The target was the amino-acid N-acetyltransferase from Methanohalophilus.

Target sequence: MHLTQDITICQAAPDDRATIDSLLSTYFLDGEDLDTGDFLLARVDDKIVGTVAFVRDNIEELHSVAVHPSFRKKGIGALLVSSALDLSLSSAVYARTTATSFFRKSGFIEVILPSREELWDDCAYCEYLENCSQHVMVWRRE

Starting nanobody, numbered sequentially along the chain: QVQLQESGGGLVQAGGSLRLSCAASGSISNIRTYGWYRQAPGKQREFVAISTRRVEFYAGSVKGRFTISRDNAKNTVYLQMNSLEPEDTAVYYCNVAQSNRQYWGQGTQVTVSA

Here is the predicted structure of the unmutated complex.
Amino acid sequence: MHLTQDITICQAAPDDRATIDSLLSTYFLDGEDLDTGDFLLARVDDKIVGTVAFVRDNIEELHSVAVHPSFRKKGIGALLVSSALDLSLSSAVYARTTATSFFRKSGFIEVILPSREELWDDCAYCEYLENCSQHVMVWRRE
Amino acid sequence: QVQLQESGGGLVQAGGSLRLSCAASGSISNIRTYGWYRQAPGKQREFVAISTRRVEFYAGSVKGRFTISRDNAKNTVYLQMNSLEPEDTAVYYCNVAQSNRQYWGQGTQVTVSA
Repeated sequence: MHLTQDITICQAAPDDRATIDSLLSTYFLDGEDLDTGDFLLARVDDKIVGTVAFVRDNIEELHSVAVHPSFRKKGIGALLVSSALDLSLSSAVYARTTATSFFRKSGFIEVILPSREELWDDCAYCEYLENCSQHVMVWRRE
Repeated sequence: QVQLQESGGGLVQAGGSLRLSCAASGSISNIRTYGWYRQAPGKQREFVAISTRRVEFYAGSVKGRFTISRDNAKNTVYLQMNSLEPEDTAVYYCNVAQSNRQYWGQGTQVTVSA
């Protein structure tokens, strides 16, 4: 039997937090400082199979993209990113990531910013600021 | 080239409900995103709710109480506001995103009295 897999995207509810944390931990990601309501979820047959956070502090930023290992290579990550970008009202959306190839395929480009701490409070207090392994990437609306 | 007209604001008691509407007109092609934002006196404008083609997304302070909906045939977005609180008092602005452009309404006042 061929099951038509409908991937639905929705905003996370409070009850989803444990599943979000489990998905993030699979990739050694930490969402502790992110509100559950900032997450979008991808669902297949009521199973949460992926997540991304969309944050609107000083700038619009994507965080913490994670897809359930059994559901990878099905376009779920790209759908999560494109769905989050649809929420943007800015000409630019940022990501700080070590997964540069994934974000590049989603249309982000790497940029060098002179002072990350002026844009991000967590960078302002990060002990690794001068040697941070995360890249700043930006998606710009054409 | 797109004009937005909000309506439905007013004075309401705490616990009450209002429904805001925002109709888009002018050079309409294919609206990507409708949004509602609000600004209280002396505060920055904050997002309230956004409706894309795939997702409705809410600020935490309104989730469960407010509902965004759209009527694509009428190029109109709605915000149903239930269980209103005095802290919801603000000017509410409609936003429409089409192509690379955003358009803003002039706002409608919502005042929630104790």

All structures were computed, and whether a mutation strengthened, weakened or preserved binding was likewise predicted rather than measured.

The first trial introduced p.Asn95Val into the nanobody's CDR3, and the target was predicted to find it a tighter partner. Asn95 had only grazed Leu89, in a loop of the target, whereas valine settled against it. A nonpolar side chain probably suited the leucine well enough to offset the loss of a salt bridge and a hydrogen bond elsewhere. This variant became the reference, the best design so far and the basis for further mutations.

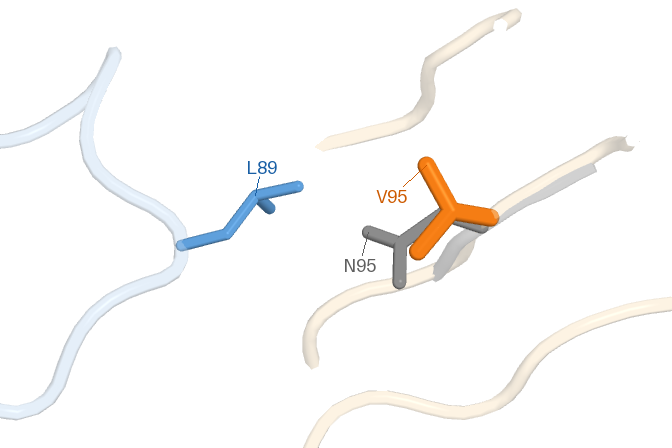
The p.Asn95Val site beside target Leu89, with the old side chain in gray, the new one in orange and target residues in blue. The close-ups each come from a single predicted structure, whose polar contacts are dashed; the text goes by what most predictions agree on, which may be fewer bonds.

The p.Arg54Leu/p.Phe57Leu variant was predicted to leave the nanobody far less able to bind. In CDR2, Arg54 had rested on target Leu79, and Phe57 had covered target Gln11, Asp38, Leu40 and Leu87. The variant could not be placed reliably on the target, and neither mutation could be blamed individually. It was discarded.

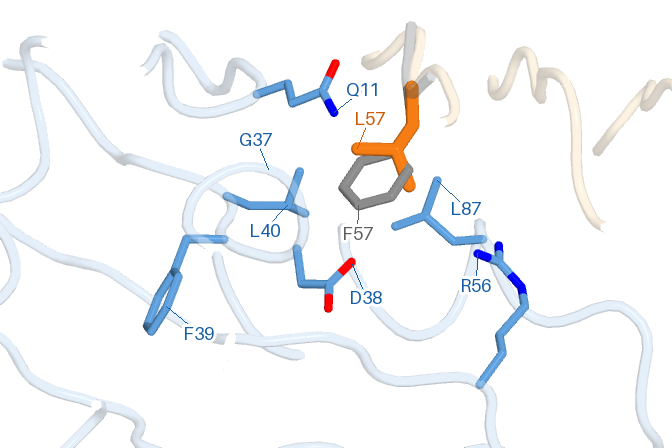
The p.Phe57Leu site with target Gln11, Asp38, Leu40 and Leu87.

The CDR2 mutation p.Glu56Thr counted as a downgrade to predicted binding and was not kept. Glutamate and threonine both only brushed target Gln11, and the neighboring Val55 even gained a contact with target Leu87. The contacts did not explain the decline.

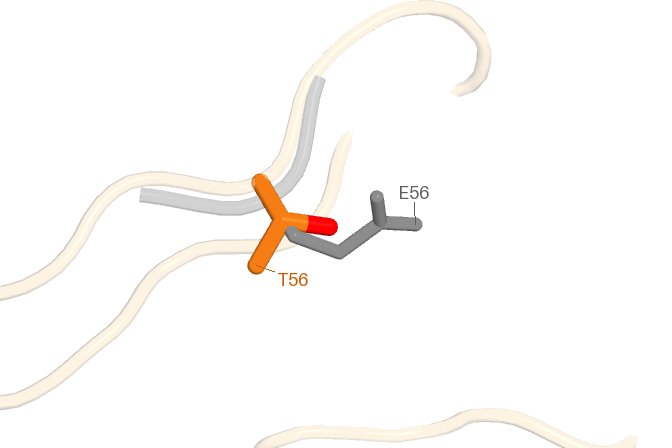
The p.Glu56Thr site, with no target residue near enough to be drawn.

For p.Val95Ser, the computed consequence for complex formation was a loss. Serine scarcely reached target Leu89, and new contacts with that leucine from the nanobody's Thr33 and Ala97 apparently did not compensate. With both asparagine and serine behind valine, position 95 seemed to need a hydrophobic side chain. Val95 stayed.

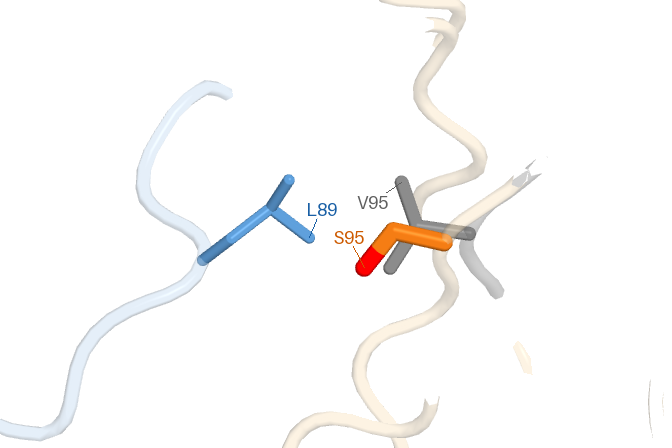
The p.Val95Ser site beside target Leu89.

With p.Thr33Tyr/p.Val55Tyr engineered in, the nanobody was expected to be a much looser partner. Thr33 in CDR1 had hydrogen-bonded to the backbone of target Asp86, and Val55 in CDR2 had lain against target Ile9. No dependable complex emerged. Either large ring might have crowded a site previously filled by a small side chain, and the pair was rejected.

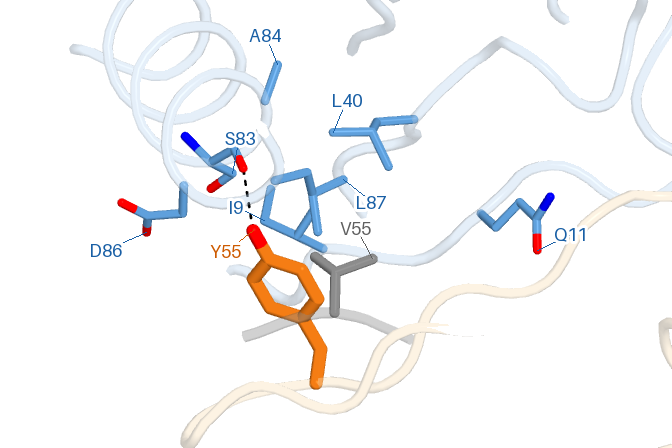
The p.Val55Tyr site with target Ile9, Leu40, Ser83 and Leu87.

The p.Tyr58Phe variant was predicted to be about as able to bind as the reference. This CDR2 residue hydrogen-bonded to target Gln11 through its own backbone, which phenylalanine did equally well. The tyrosine hydroxyl therefore appeared dispensable, but removing it offered no advantage, and Tyr58 was retained.

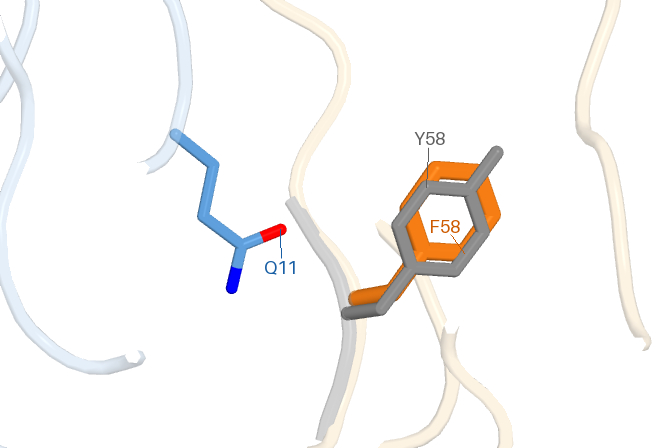
The p.Tyr58Phe site beside target Gln11.

Next came p.Thr52Ser in CDR2, a large downgrade to modelled binding. Threonine had nestled against Asp86 and Leu87 in a target helix. Serine, lacking the methyl group, still touched Asp86 and formed a hydrogen bond to its backbone, but lost Leu87. The nanobody's Arg54 also left target Leu79, and Arg32 left target Arg141, while Arg53 gained a salt bridge to Asp86. The added polar bonds seemingly could not replace a close fit, so Thr52 remained.

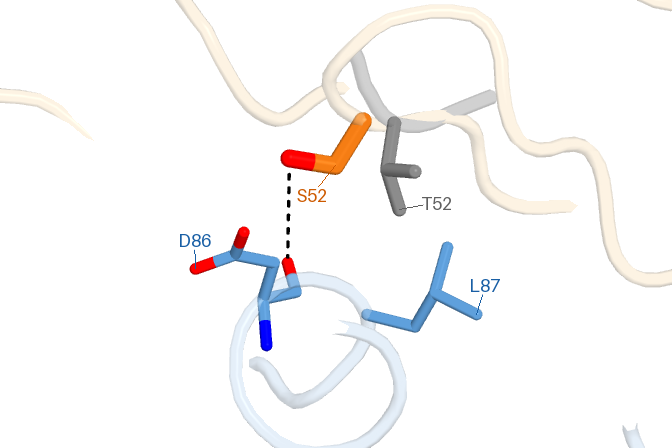
The p.Thr52Ser site with target Asp86 and Leu87.

The predicted consequence of p.Val55Phe/p.Phe57His was a large loss of binding. Phe55 reached beyond target Ile9 to Leu40, Ser83 and Leu87. His57 kept Gln11 and Leu87 and hydrogen-bonded to the backbone of Gly37, but gave up Asp38 and Leu40. The nanobody's Thr52 and Arg54 also lost their respective leucine partners. Extra bulk at 55, a more polar ring at 57, or both may have disturbed the seating of CDR2. Neither was kept.

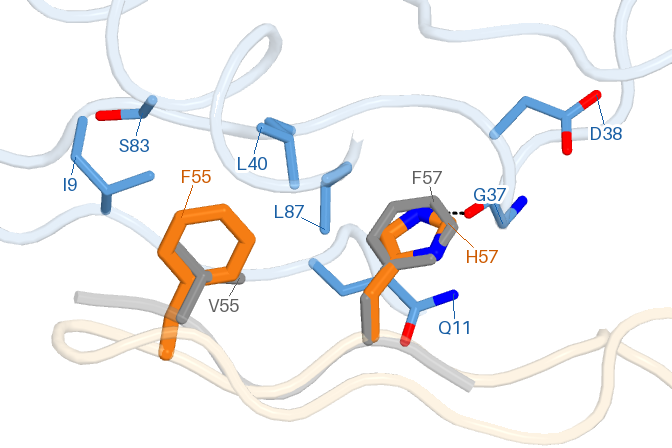
The p.Val55Phe/p.Phe57His sites with target Ile9, Gln11, Gly37, Asp38, Leu40, Ser83 and Leu87.

Given p.Arg32Trp/p.Phe57Ile, the target was expected to find the nanobody a looser partner. Arg32 in CDR1 had hydrogen-bonded to the backbone of target Ser88 and leaned on target Arg141 despite their like charges, while tryptophan made no lasting contact. Ile57 held Gln11 and Leu87 but not Asp38 or Leu40. Either loss could have outweighed the new salt bridges from the nanobody's Arg53 and Arg54 to target Asp86. The reference stood.

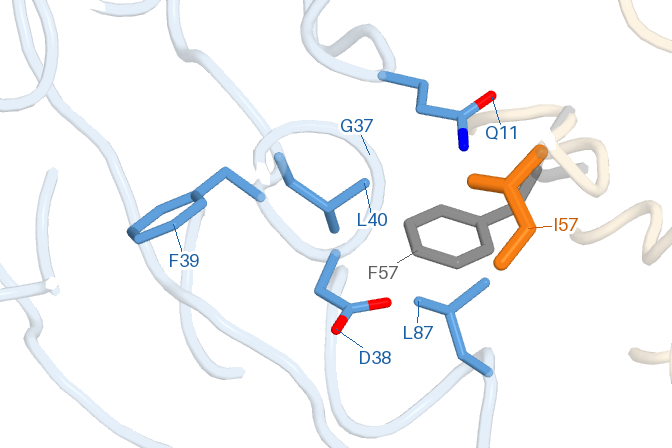
The p.Phe57Ile site with target Gln11, Asp38, Leu40 and Leu87.

The p.Phe57Leu/p.Ser99Thr variant was predicted to be much less able to bind, and was dropped. In CDR3, Ser99 had hardly met target Arg141, whereas Thr99 formed a backbone hydrogen bond with it. Leu57, however, lost target Asp38 and Leu40, just as histidine and isoleucine had. This recurring loss suggested that the broad phenyl ring was needed to span the patch, although the second mutation might also have contributed.

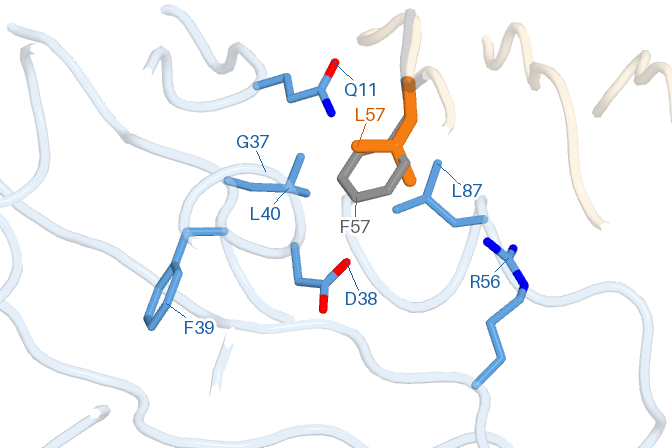
The p.Phe57Leu site with target Gln11, Asp38, Leu40 and Leu87.

The pair p.Val55Phe/p.Asn100Tyr amounted to a severe downgrade in computed binding. Val55 had contacted target Ile9, and Asn100 in CDR3 had lain against target Arg141 and Glu142. With aromatic rings at both positions, the binding arrangement became too uncertain to interpret. Crowding at either site was plausible, and the variant was set aside.

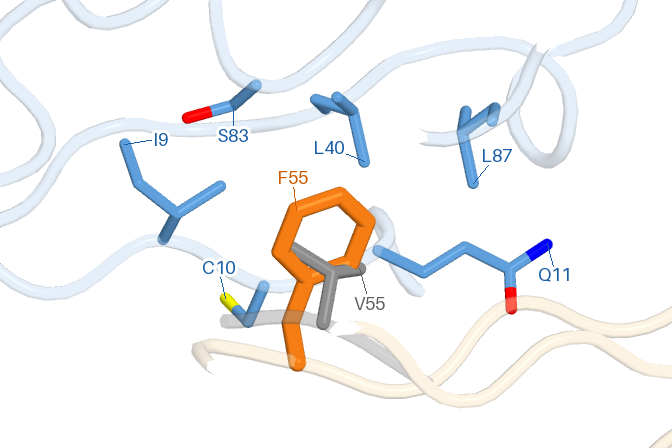
The p.Val55Phe site with target Ile9, Leu40, Ser83 and Leu87.

For p.Arg54Gly, the modelled effect on complex formation was a large loss. Glycine removed the side chain that had rested on Leu79 in a target helix, and no trustworthy complex was obtained. Arginine may have supplied a long contact surface and a charge complementary to nearby Asp86, while glycine may also have made CDR2 too flexible. Arg54 was kept.

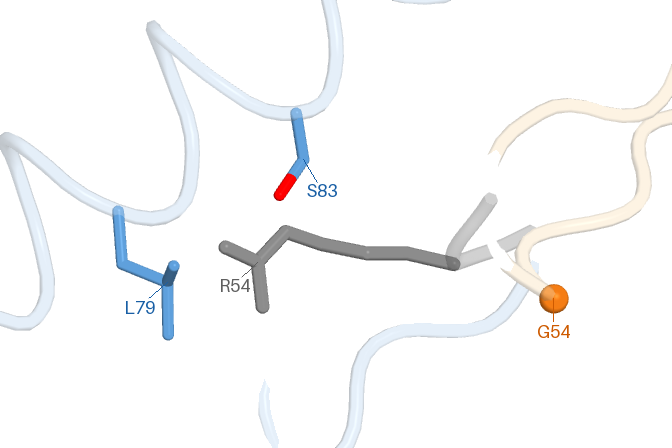
The p.Arg54Gly site with target Leu79 and Ser83.

Carrying p.Glu56Ser, the nanobody was predicted to be an essentially unchanged partner. Serine, like glutamate, only skimmed target Gln11, and small contact gains elsewhere brought no clear benefit. The negative charge thus seemed unnecessary, and the earlier result with threonine might have reflected its branched shape. The reference kept Glu56.

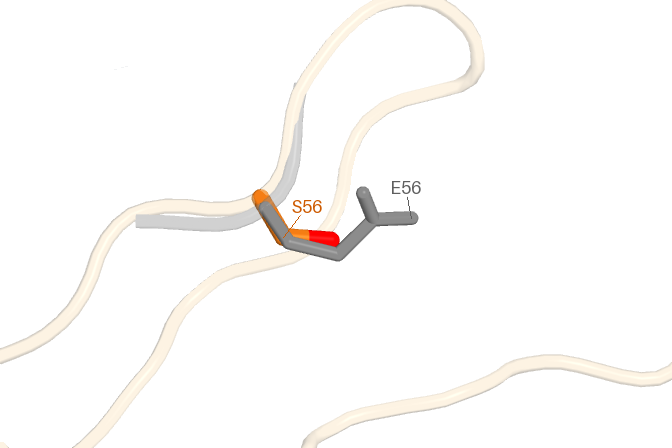
The p.Glu56Ser site, with no target residue near enough to be drawn.

The p.Asn100His variant was computed to be less able to bind. Asparagine had touched both Arg141 and Glu142 at the target's C-terminus, while histidine touched only Arg141. The larger, rigid ring may have fitted poorly beside this loop, and it was not adopted.

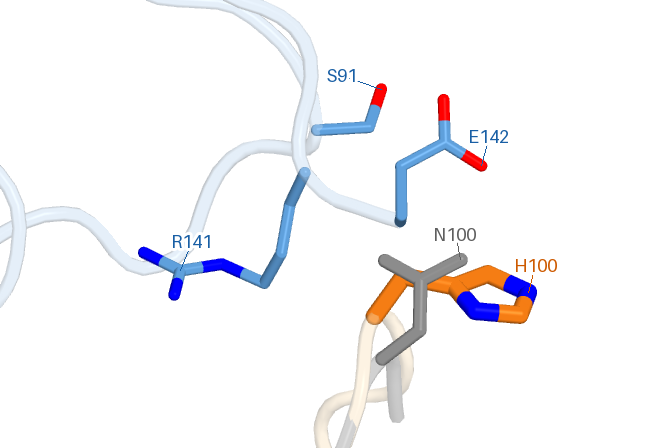
The p.Asn100His site with target Ser91, Arg141 and Glu142.

The combination p.Ser29Asp/p.Asn100Ser represented an upgrade to predicted binding. Position 29 in CDR1 had no steady contact with the target before or after. Ser100 kept target Arg141 and lost Glu142, as histidine had, so losing Glu142 was unlikely to explain the histidine result by itself. A small side chain may have suited position 100, or Asp29 may have acted indirectly, but the trial could not separate them. Both entered the new reference.

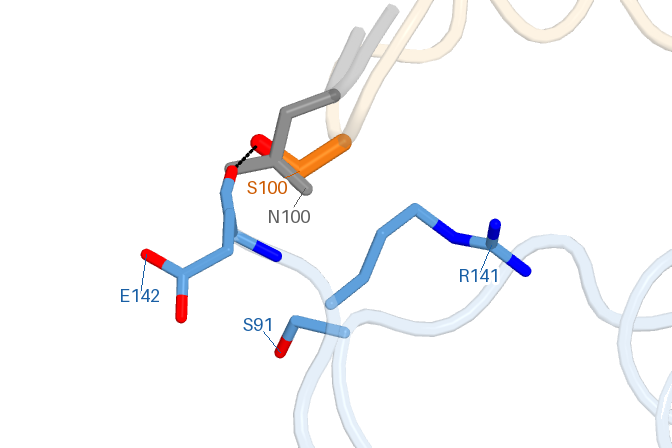
The p.Asn100Ser site with target Ser91, Arg141 and Glu142.

The expected consequence of p.Val55Gly/p.Phe57Ile was a steep loss of binding. It removed both the valine that met target Ile9 and the ring that covered target Gln11, Asp38, Leu40 and Leu87. The variant found no well-defined position on the target, perhaps because CDR2 had lost too much hydrophobic surface. It was not carried forward.

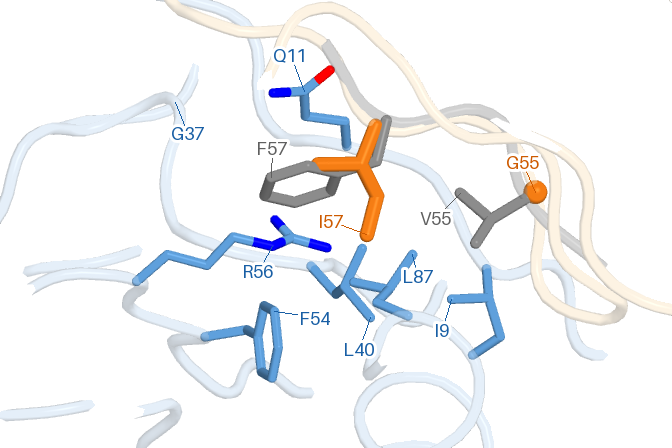
The p.Val55Gly/p.Phe57Ile variant laid onto the reference's pose, with target Ile9, Gln11, Leu40 and Leu87.

When p.Gln102Asn was engineered into CDR3, the target was predicted to gain a tighter partner. In the reference, glutamine had made only glancing contact with target Leu89. Asparagine, shorter by a methylene group, lay against the leucine and hydrogen-bonded to its backbone. Glutamine had formed that bond in some designs but not others, so the shorter side chain probably held its amide in place more consistently. This variant became the reference.

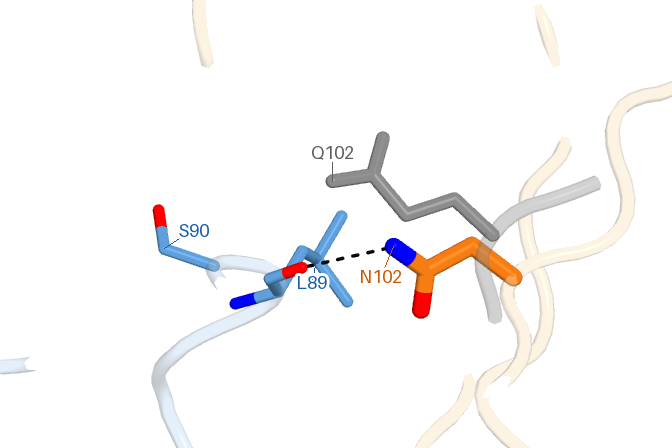
The p.Gln102Asn site with target Leu89 and Ser90.

The p.Arg32Tyr/p.Ile50Val variant was predicted to be far less able to bind. Tyr32 hydrogen-bonded to target Arg141 and removed the like-charge pairing, but gave up arginine's hydrogen bonds to the backbone of target Asp86 and Ser88. In CDR2, Ile50 had bridged target Leu87 and Leu89, whereas the shorter valine reached only Leu87. The nanobody's Trp104 also lost Leu89, and Ser100 lost Arg141. Either mutation could have loosened the hold on this region, and both were rejected.

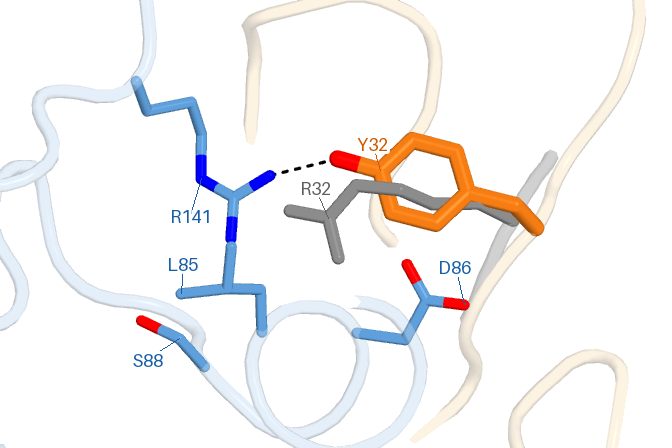
The p.Arg32Tyr site with target Leu85, Asp86, Ser88 and Arg141.

The best design overall was therefore p.Ser29Asp/p.Asn95Val/p.Asn100Ser/p.Gln102Asn. It was predicted to bind far better than the starting nanobody, with a confidently modelled interface.

Final sequence: QVQLQESGGGLVQAGGSLRLSCAASGSIDNIRTYGWYRQAPGKQREFVAISTRRVEFYAGSVKGRFTISRDNAKNTVYLQMNSLEPEDTAVYYCVVAQSSRNYWGQGTQVTVSA

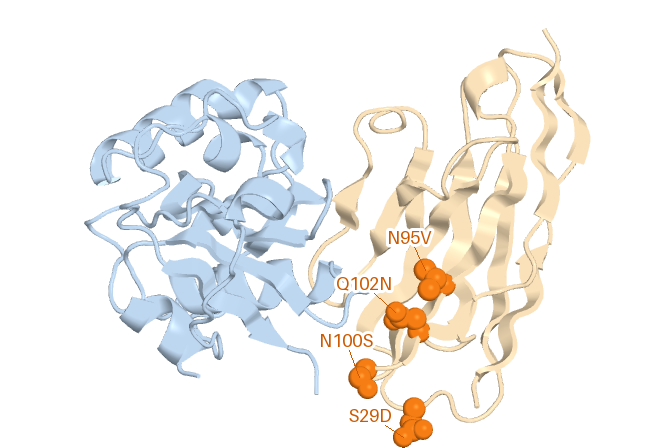
The whole final complex, with the target in pale blue, the nanobody in pale orange and the side chains that differ from the start as orange spheres.

Taken together, the predictions favored a binder that fitted closely around the target's stretch from Asp86 to Leu89. Target Leu89 was best met by hydrophobic Val95 and the short amide of Asn102, alongside the nanobody's Tyr37, Ile50 and Trp104. Along the preceding helix, the predictions favored methyl-bearing Thr52 against target Leu87 and the long Arg54 against target Leu79. Arg32 and Thr33 supplied hydrogen bonds to the target backbone.

On the target's neighboring strands, the favored arrangement placed compact Val55 against Ile9 and aromatic Phe57 across Gln11 and Leu40, reaching also to Asp38 and Leu87. A small polar residue at 100 appeared to suit target Arg141. The preferences at nanobody positions 32, 33, 50, 55 and 57, and for serine at 100, were less certain because they came from paired mutations. Position 58 tolerated phenylalanine, and position 56 tolerated serine but not threonine.

The predictions argued against polar residues at 95, trimming the side chains at 52 or 54, rings at 100 and, more tentatively, replacing Arg32, Val55 or Phe57. They also gave no support to trading snug nonpolar contacts for extra hydrogen bonds or salt bridges to target Asp86.